# Substitutions in a nanobody against glucosyl-3-phosphoglycerate synthase

The nanobody covers a patch of bacterial glucosyl-3-phosphoglycerate synthase where strands, helices and loops meet, and where hydrophobic side chains lie among charges of both signs. All structures and outcomes described here are computed predictions that no experiment has verified.

Target sequence: MRKKVSVLIPAYNEAKYIFQTVAAVKKIPEVDEVFVIDDASTDNTSELAKKAGAEVLTLRENHGKGGALNKGIALATGDVIALIDGDVGETASEVRKLIMPVIEGKADMTIARFPKAKKKGGFGLVKGLARNGIKLLTGLEMAAPLSGQRAMTREVIRAIGRFSSGYGVEVGLTIDIARKGYKILEVDVNMTHAETGRDLRGFIHRGKQFMHVSKVLARRLIMR

Starting nanobody: EVQLQESGGGLVQAGGSLRLSCAASGRTSGLVLMGWFRQAPGKEREFVAEIFWSGGLTYYADSVKGRFTISRDNAKNTVYLQMNSLKPEDTAVYYCAAIGRSNLDWAYWGQGTQVTVSS

The predicted pose of the binder on its target:
């Protein structure tokens, strides 16, 4: 019996890319459900997502990426859940590469590994902290510890419980799932997405994420 | 086609409690989300609370957090709204509503039940 696959796309003000993201995912033969969880966008994100063929749940208030994902998981009926950001565009077709190893039983969770960024966004310190922390706590060597593009089994979803926002959450998830003995595989994909720049706003964002990742690592080091 | 029937409304003193029920019938296998809205005289209908049919995830409007609790009984296809510490501002017609899988909008509505909170 073929495993059912649900793709969840949290979106907030993604009118520029959401149509192409959904359209690319809808063309994947193995994908059975495509949900967009519109996190109270103020542009026409919901309208464009519907036009592209997604089932769209429009939230009344912004809940953040984690909150949107939690609602998407409550909707999804798939045995395999894939998460992809709304700003990936046409390259969202690459999510098939994340889905297939999970369907085939080669991994319980796959994590997207992107090619080198052409524009340096300043995330190297956060990425380095995350990579070294995960290796210290689990033994896993990861190239893309901060990636939010993932596919996983329903069993892994249950083990995660509730999703939260921020890179610290992505790091904590990886540690917790690895410690529970689930198989995690990084998969090379040719995806693109929006990046935070080097301006003042970008520096503040990276600082907050560094602190979040540090807290997550410290907590897991203490609590073993 | 899903049909929703509210019950449990009435008159209650400020500080009191009331429990609303909403029974769903018809093609309930496609229900995703059920919730409560309310409309006070001269105001627009506003969201109160919701519960996902699978997994029981809940969400509340800020004005009712800590005082109202939404719950469900899957065997009876029924959703409840336990309203505690009621205030005169809670006076409204309360509507049960539902979202089905085929249309992820609040497409199903009950007739409403009046709740009146006296000073």
């Amino acid at each position: 019996m073929r495993k059912k696959v649900s793709v969840l796309i949290p979106a907030y003000n993604e009118a520029k890319y959401i149509f192409q993201t959904v359209a690319a995912v809808k063309k994947i033969p193995e994908v059975d459900e495509v949900f967009v969880i519109d996190d109270a966008s103020t542009d026409n994100t919901s309208e464009l997502a519907k036009k592209a063929g997604a089932e769209v749940l429009t939230l009344r208030e912004n809940h953040g990426k984690g909150g949107a994902l939690n609602k998407g998981i409550a909707l999804a009926t798939g045995d395999v859940i894939a998460l992809i950001d709304g700003d990936v565009g046409e390259t969202a077709s690459e999510v098939r590469k994340l889905i297939m190893p999970v369907i085939e039983g080669k991994a319980d969770m796959t994590i997207a590994r992107f090619p080198k960024a052409k524009k340096k966004g300043g995330f190297g310190l956060v990425k380095g902290l995350a990579r070294n922390g995960i290796k210290l706590l689990t033994g896993l060597e990861m190239a893309a510890p901060l990636s939010g593009q993932r596919a996983m089994t329903r069993e892994v979803i249950r083990a995660i419980g509730r999703f939260s926002s921020g890179y610290g959450v992505e790091v904590g998830l990886t540690i917790d799932i690895a410690r529970k003995g689930y198989k995690i595989l990084e998969v090379d994909v040719n995806m693109t997405h929006a990046e935070t720049g080097r301006d003042l706003r970008g520096f503040i964002h990276r600082g907050k994420q560094f602190m979040h990742v540090s807290k997550v690592l410290a907590r897991r080091l203490i609590m073993r | 086609e899903v049909q929703l029937q509210e019950s449990g409304g009435g008159l209650v003193q400020a500080g009191g409690s009331l429990r609303l029920s909403c029974a769903a019938s018809g093609r309930t296998s496609g229900l995703v989300l059920m919730g409560w809205f309310r409309q006070a005289p001269g105001k627009e209908r506003e969201f109160v609370a919701e519960i996902f049919w699978s997994g029981g995830l809940t969400y509340y409007a800020d004005s009712v957090k800590g005082r109202f609790t939404i719950s469900r009984d899957n065997a009876k296809n029924t959703v409840y709204l336990q309203m505690n510490s009621l205030k005169p501002e809670d006076t409204a017609v309360y509507y049960c509503a539902a979202i089905g899988r085929s249309n992820l909008d609040w497409a199903y509505w009950g007739q409403g039940t009046q709740v009146t909170v006296s000073s």

Numbering is sequential along each chain and follows no antibody convention. At the outset, the binder's CDR3 meets the target's strands at Glu33, Phe35, Glu55 and Val56. CDR2 lies along the helical residues Asn70, Lys71, Ala74 and Leu75 and reaches Glu61 and His63. CDR1 also touches Leu75, and the framework residue Phe47 rests against the target's Arg60. Each variant is built on, and compared with, the best design so far, called the template.

## Y59R and R101Y

Relative to the template, Y59R with R101Y makes the predicted interaction much weaker. In the template, Tyr59 of CDR2 hydrogen-bonds to the target's Glu61 and leans on His63. Arg101 of CDR3 forms salt bridges with the target's Glu33 and Glu55 and lies against Phe35. The variant cannot be placed reliably on the target, so its contacts are unknown. It removes a positive charge from an acidic site and adds one elsewhere, and either change could be responsible. Neither is kept.

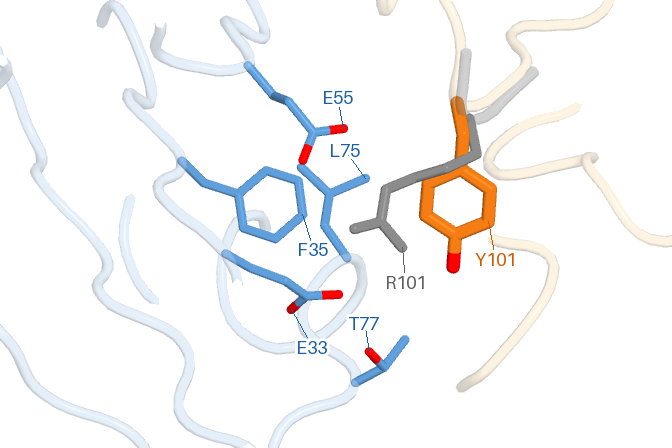
R101Y, laid onto the template's pose near the target's Glu33, Phe35 and Glu55, with the old side chain gray, the new one orange and target residues blue. Each close-up shows one of several predicted models, with close polar atoms joined by dashes; a bond that most other predictions lack is treated as absent in the text.

## Y59K

By the model's reckoning, the Y59K variant is a far weaker binder than the template. Lysine gives up the ring that meets the target's His63 and the hydroxyl that can bond to Glu61, and no dependable pose emerges. The target's Lys71 is also nearby, so repulsion between positive charges is a plausible cause. Tyr59 stays.

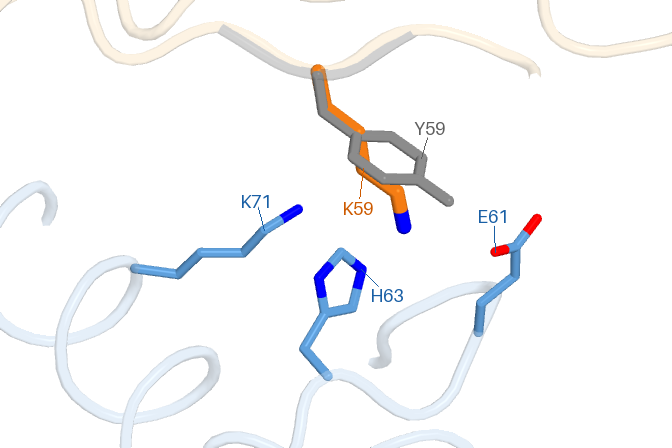
Y59K, laid onto the template's pose beside the target's Glu61, His63 and Lys71.

## L57V

For the L57V variant, the predicted strength of binding shrinks sharply. The binder's Leu57, in CDR2, rests against the target's Asn70, whereas the valine variant has no well-defined placement. Valine is also hydrophobic, but it is shorter and branches closer to the backbone, which suggests that reach and shape matter here. Leucine is retained.

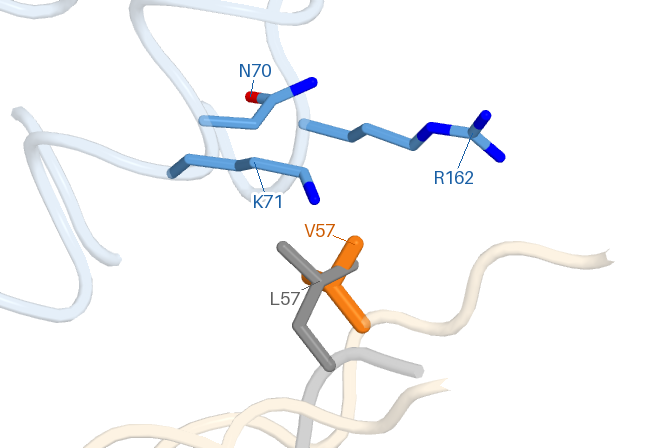
L57V, with the target's Asn70, Lys71 and Arg162.

## R101Q

All told, the R101Q variant is expected to bind the target far more weakly. Glutamine is polar but uncharged, so it cannot reproduce the salt bridges from Arg101 to the target's Glu33 and Glu55, and it offers less surface to Phe35. The model finds no convincing arrangement for the complex. This substitution is made alone, so it singles out Arg101, probably through its charge and length, as a support of the interface. The template is unchanged.

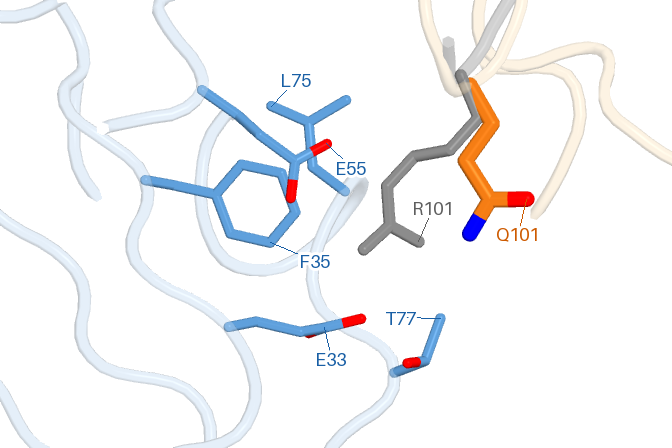
R101Q, superimposed on the template's pose near the target's Glu33, Phe35 and Glu55.

## V32S and R101S

Relative to the template, V32S with R101S greatly weakens the modelled interaction. Val32 of CDR1 makes a hydrophobic contact with the target's Leu75, for which a small polar serine is poorly suited. Serine at 101 has neither the charge nor the reach to pair with the two target glutamates, and the variant's pose is uncertain. Given the R101Q result, losing arginine may be explanation enough, leaving the effect of V32S unresolved. Both are discarded.

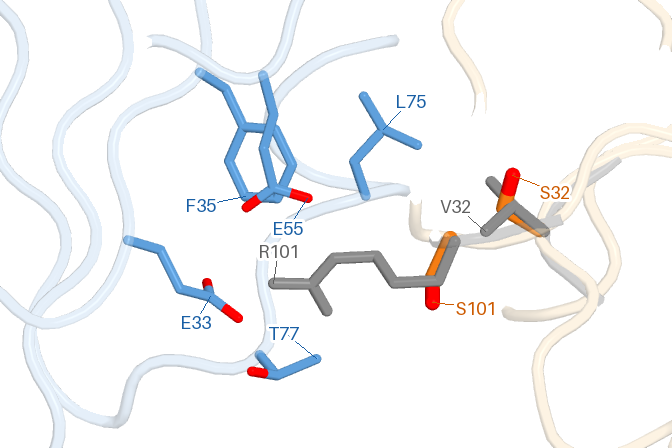
R101S and V32S, laid onto the template's pose with the target's Glu33, Phe35, Glu55 and Leu75.

## L31I

By the model's reckoning, the L31I variant is a stronger binder than the template. Neither leucine nor isoleucine at this CDR1 position keeps a consistent contact with the target. The gain appears elsewhere, as Arg101 now lies closely against the target's Glu55. Isoleucine may subtly reposition the loops, but the contacts do not establish a mechanism. This variant becomes the template.

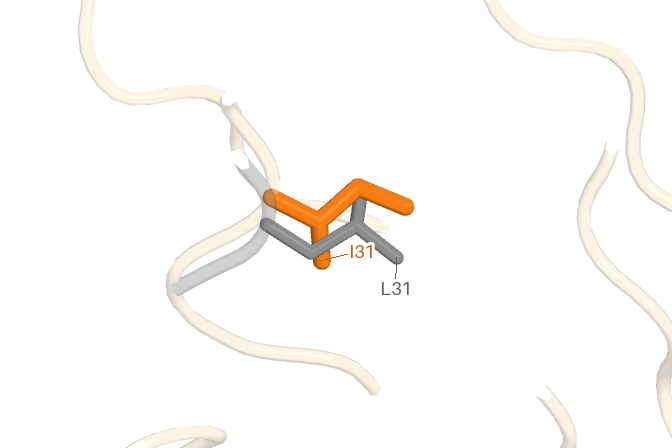
L31I, with no target residue close enough to be drawn.

## L33A and S54N

For the variant with L33A and S54N, the computed strength of binding persists at about the template's level. Position 33 in CDR1 does not engage the target as leucine or alanine. In CDR2, Ser54 only grazes the target's Ala74, and asparagine extends this faint contact to Ile73 and Ala76. The binder's Leu57 gains a contact with the target's Lys71, while Arg101 loses its close fit against Glu55. These small shifts may offset one another, and neither substitution is carried forward.

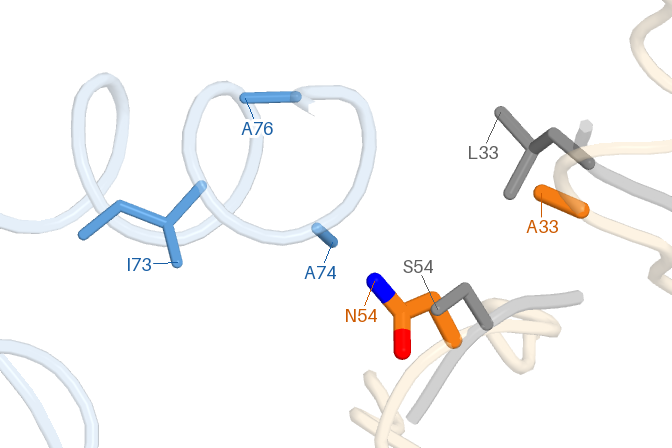
S54N and L33A, with the target's Ile73, Ala74 and Ala76.

## F52N

All told, the F52N variant is predicted to bind far more weakly. Phe52 of CDR2 sits against the target's Lys71, Ala74 and Leu75, where the lysine's aliphatic stem and two nonpolar side chains suit an aromatic ring. With asparagine, the complex has no trustworthy pose. The smaller, polar amide probably leaves this surface poorly covered, and Phe52 remains.

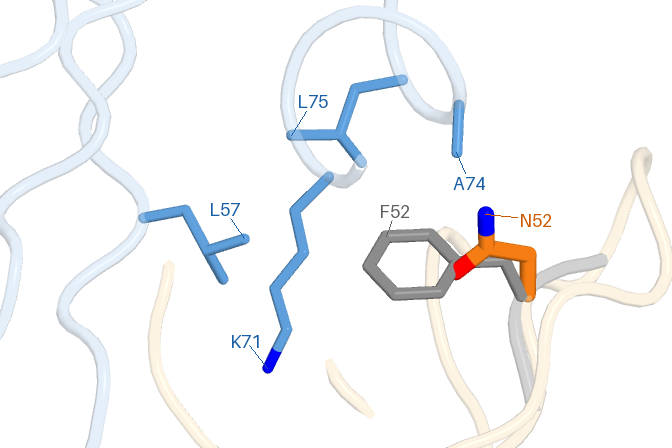
F52N, laid onto the template's pose among the target's Leu57, Lys71, Ala74 and Leu75.

## E50S

Relative to the template, E50S makes the predicted interaction much weaker. In the current template, Glu50 of CDR2 forms salt bridges with both Arg60 and Lys71 of the target. Serine is too short and lacks the charge to replace them, and the model cannot settle on a placement. A carboxylate appears to be needed between these basic residues, so Glu50 is kept.

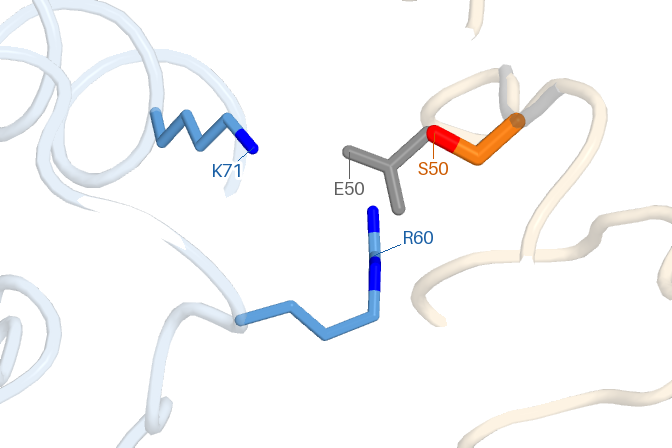
E50S, superimposed on the template's pose near the target's Arg60 and Lys71.

## E50V and L104V

By the model's reckoning, the variant with E50V and L104V is a much weaker binder than the template. Valine at 50, like serine, cannot form the salt bridges. Leu104 of CDR3 nestles among the target's Phe35, Glu55, Val56 and Leu57, a site that a shorter valine may fill less well. No reliable pose is available to check this. Because removing Glu50 is already costly, the effect of L104V cannot be separated, and neither substitution is adopted.

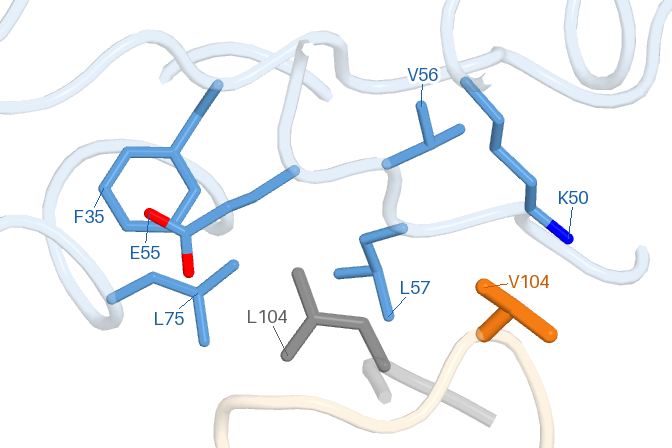
L104V, laid onto the template's pose with the target's Phe35, Glu55, Val56 and Leu57.

## Y59D

For the Y59D variant, the predicted strength of binding grows. In the current template, Tyr59 simply rests against the target's Lys71. Aspartate forms a salt bridge with that lysine and a hydrogen bond with His63. The binder's Leu57 also gains a contact with Lys71. Against this, Arg101 again loses its close fit to Glu55, and the binder's Asp62 comes near the like-charged target Glu61.

Charge complementarity with Lys71 probably outweighs these costs. That reading fits the series at position 59, where aspartate surpasses neutral tyrosine and both variants with a positive residue fare poorly. Y59D joins L31I in the template.

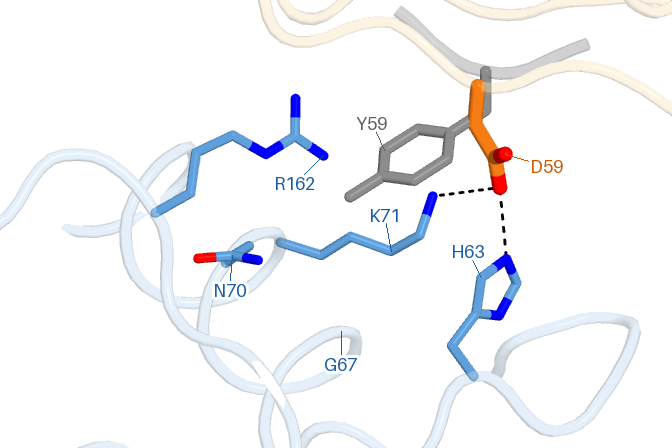
Y59D, with the target's His63, Asn70 and Lys71.

## L33V and D105E

All told, the variant with L33V and D105E is expected to bind more strongly. The binder's position 33 still makes no lasting contact with the target. Asp105 of CDR3 has none either, but glutamate forms a salt bridge with the target's Lys50, presumably because its extra methylene brings the charge within reach. This is the likelier source of the gain, although no variant separates the two substitutions. Both enter the template.

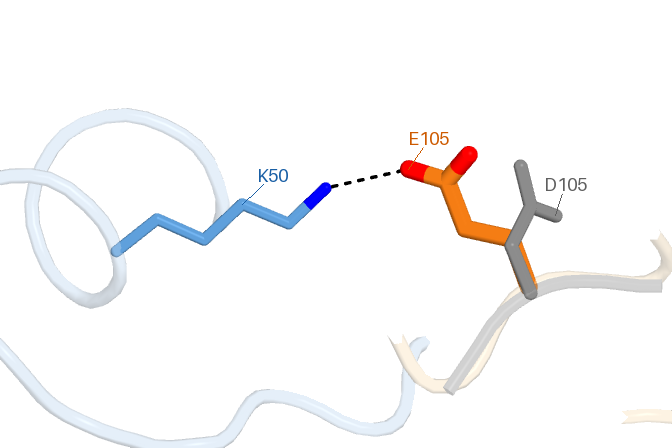
D105E, with the target's Lys50.

## W53F and D59Y

Relative to the template, W53F with D59Y makes the modelled interaction weaker. Position 53 in CDR2 has no persistent target contact with either aromatic residue. The restored Tyr59 lies against the target's His63 and Lys71, but lacks the hydrogen bond and salt bridge that aspartate makes to them. Losing these bonds is the probable cause, in keeping with the Y59D result. The pair is rejected.

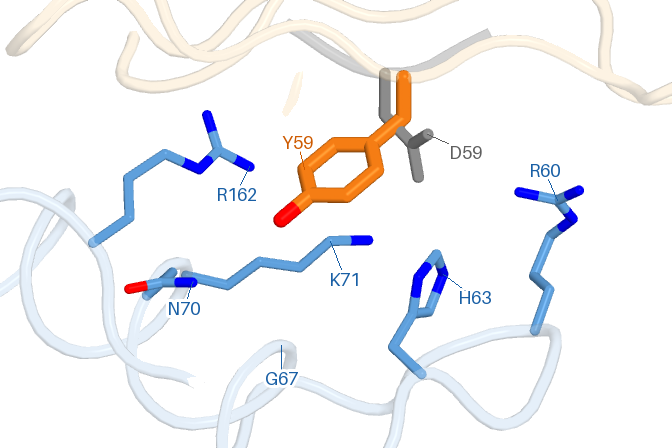
D59Y, with the target's Arg60, His63 and Lys71.

## W53F

By the model's reckoning, the W53F variant is about as good a binder as the template. Phenylalanine, like tryptophan, stays out of regular contact with the target, so the smaller ring seems to cost nothing. This points to D59Y as the cause of the preceding variant's decline. Trp53 is retained.

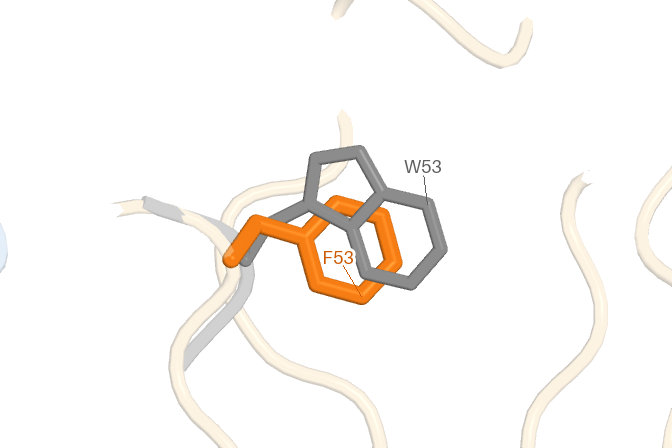
W53F, with no target residue near enough to be shown.

## What the target favors

The best design carries L31I, L33V, Y59D and D105E. It is predicted to bind far more strongly than the starting nanobody, and its interface is modelled with confidence.

Final nanobody: EVQLQESGGGLVQAGGSLRLSCAASGRTSGIVVMGWFRQAPGKEREFVAEIFWSGGLTDYADSVKGRFTISRDNAKNTVYLQMNSLKPEDTAVYYCAAIGRSNLEWAYWGQGTQVTVSS

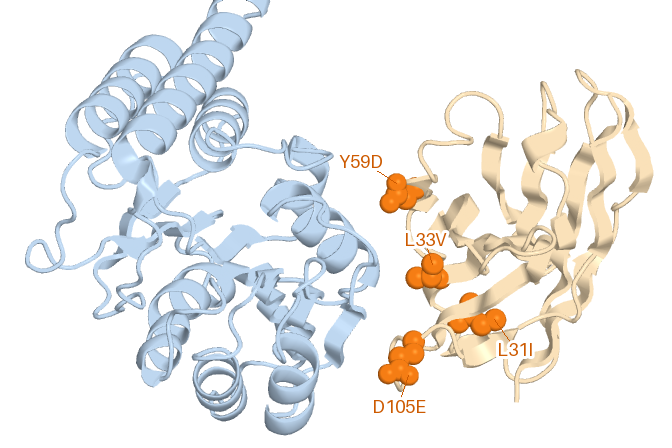
The final complex, with the target pale blue, the binder pale orange and the side chains that differ from the start as orange spheres.

The predictions favor matched charges around a hydrophobic center. The binder's Glu50 pairs with the target's Arg60 and Lys71, Asp59 with Lys71 and His63, and Arg101 with Glu33 and Glu55. Glu105 reaches the target's Lys50, though its benefit is not isolated.

Among the nonpolar contacts, the predictions favor aromatic Phe52 over the target's Leu57, Lys71, Ala74 and Leu75, and a full-length leucine at binder position 57 along Asn70, Lys71 and Ala74. Val32, Phe47 and Leu104 complete the surface but are not tested individually. Away from the contacts, isoleucine is preferred to leucine at 31, and positions 33, 53 and 54 appear tolerant of the changes tried.

The changes to avoid, according to the model, are neutralizing the binder's Glu50 or Arg101, placing a positive charge at 59, shortening its Leu57, and replacing Phe52 with a small polar residue.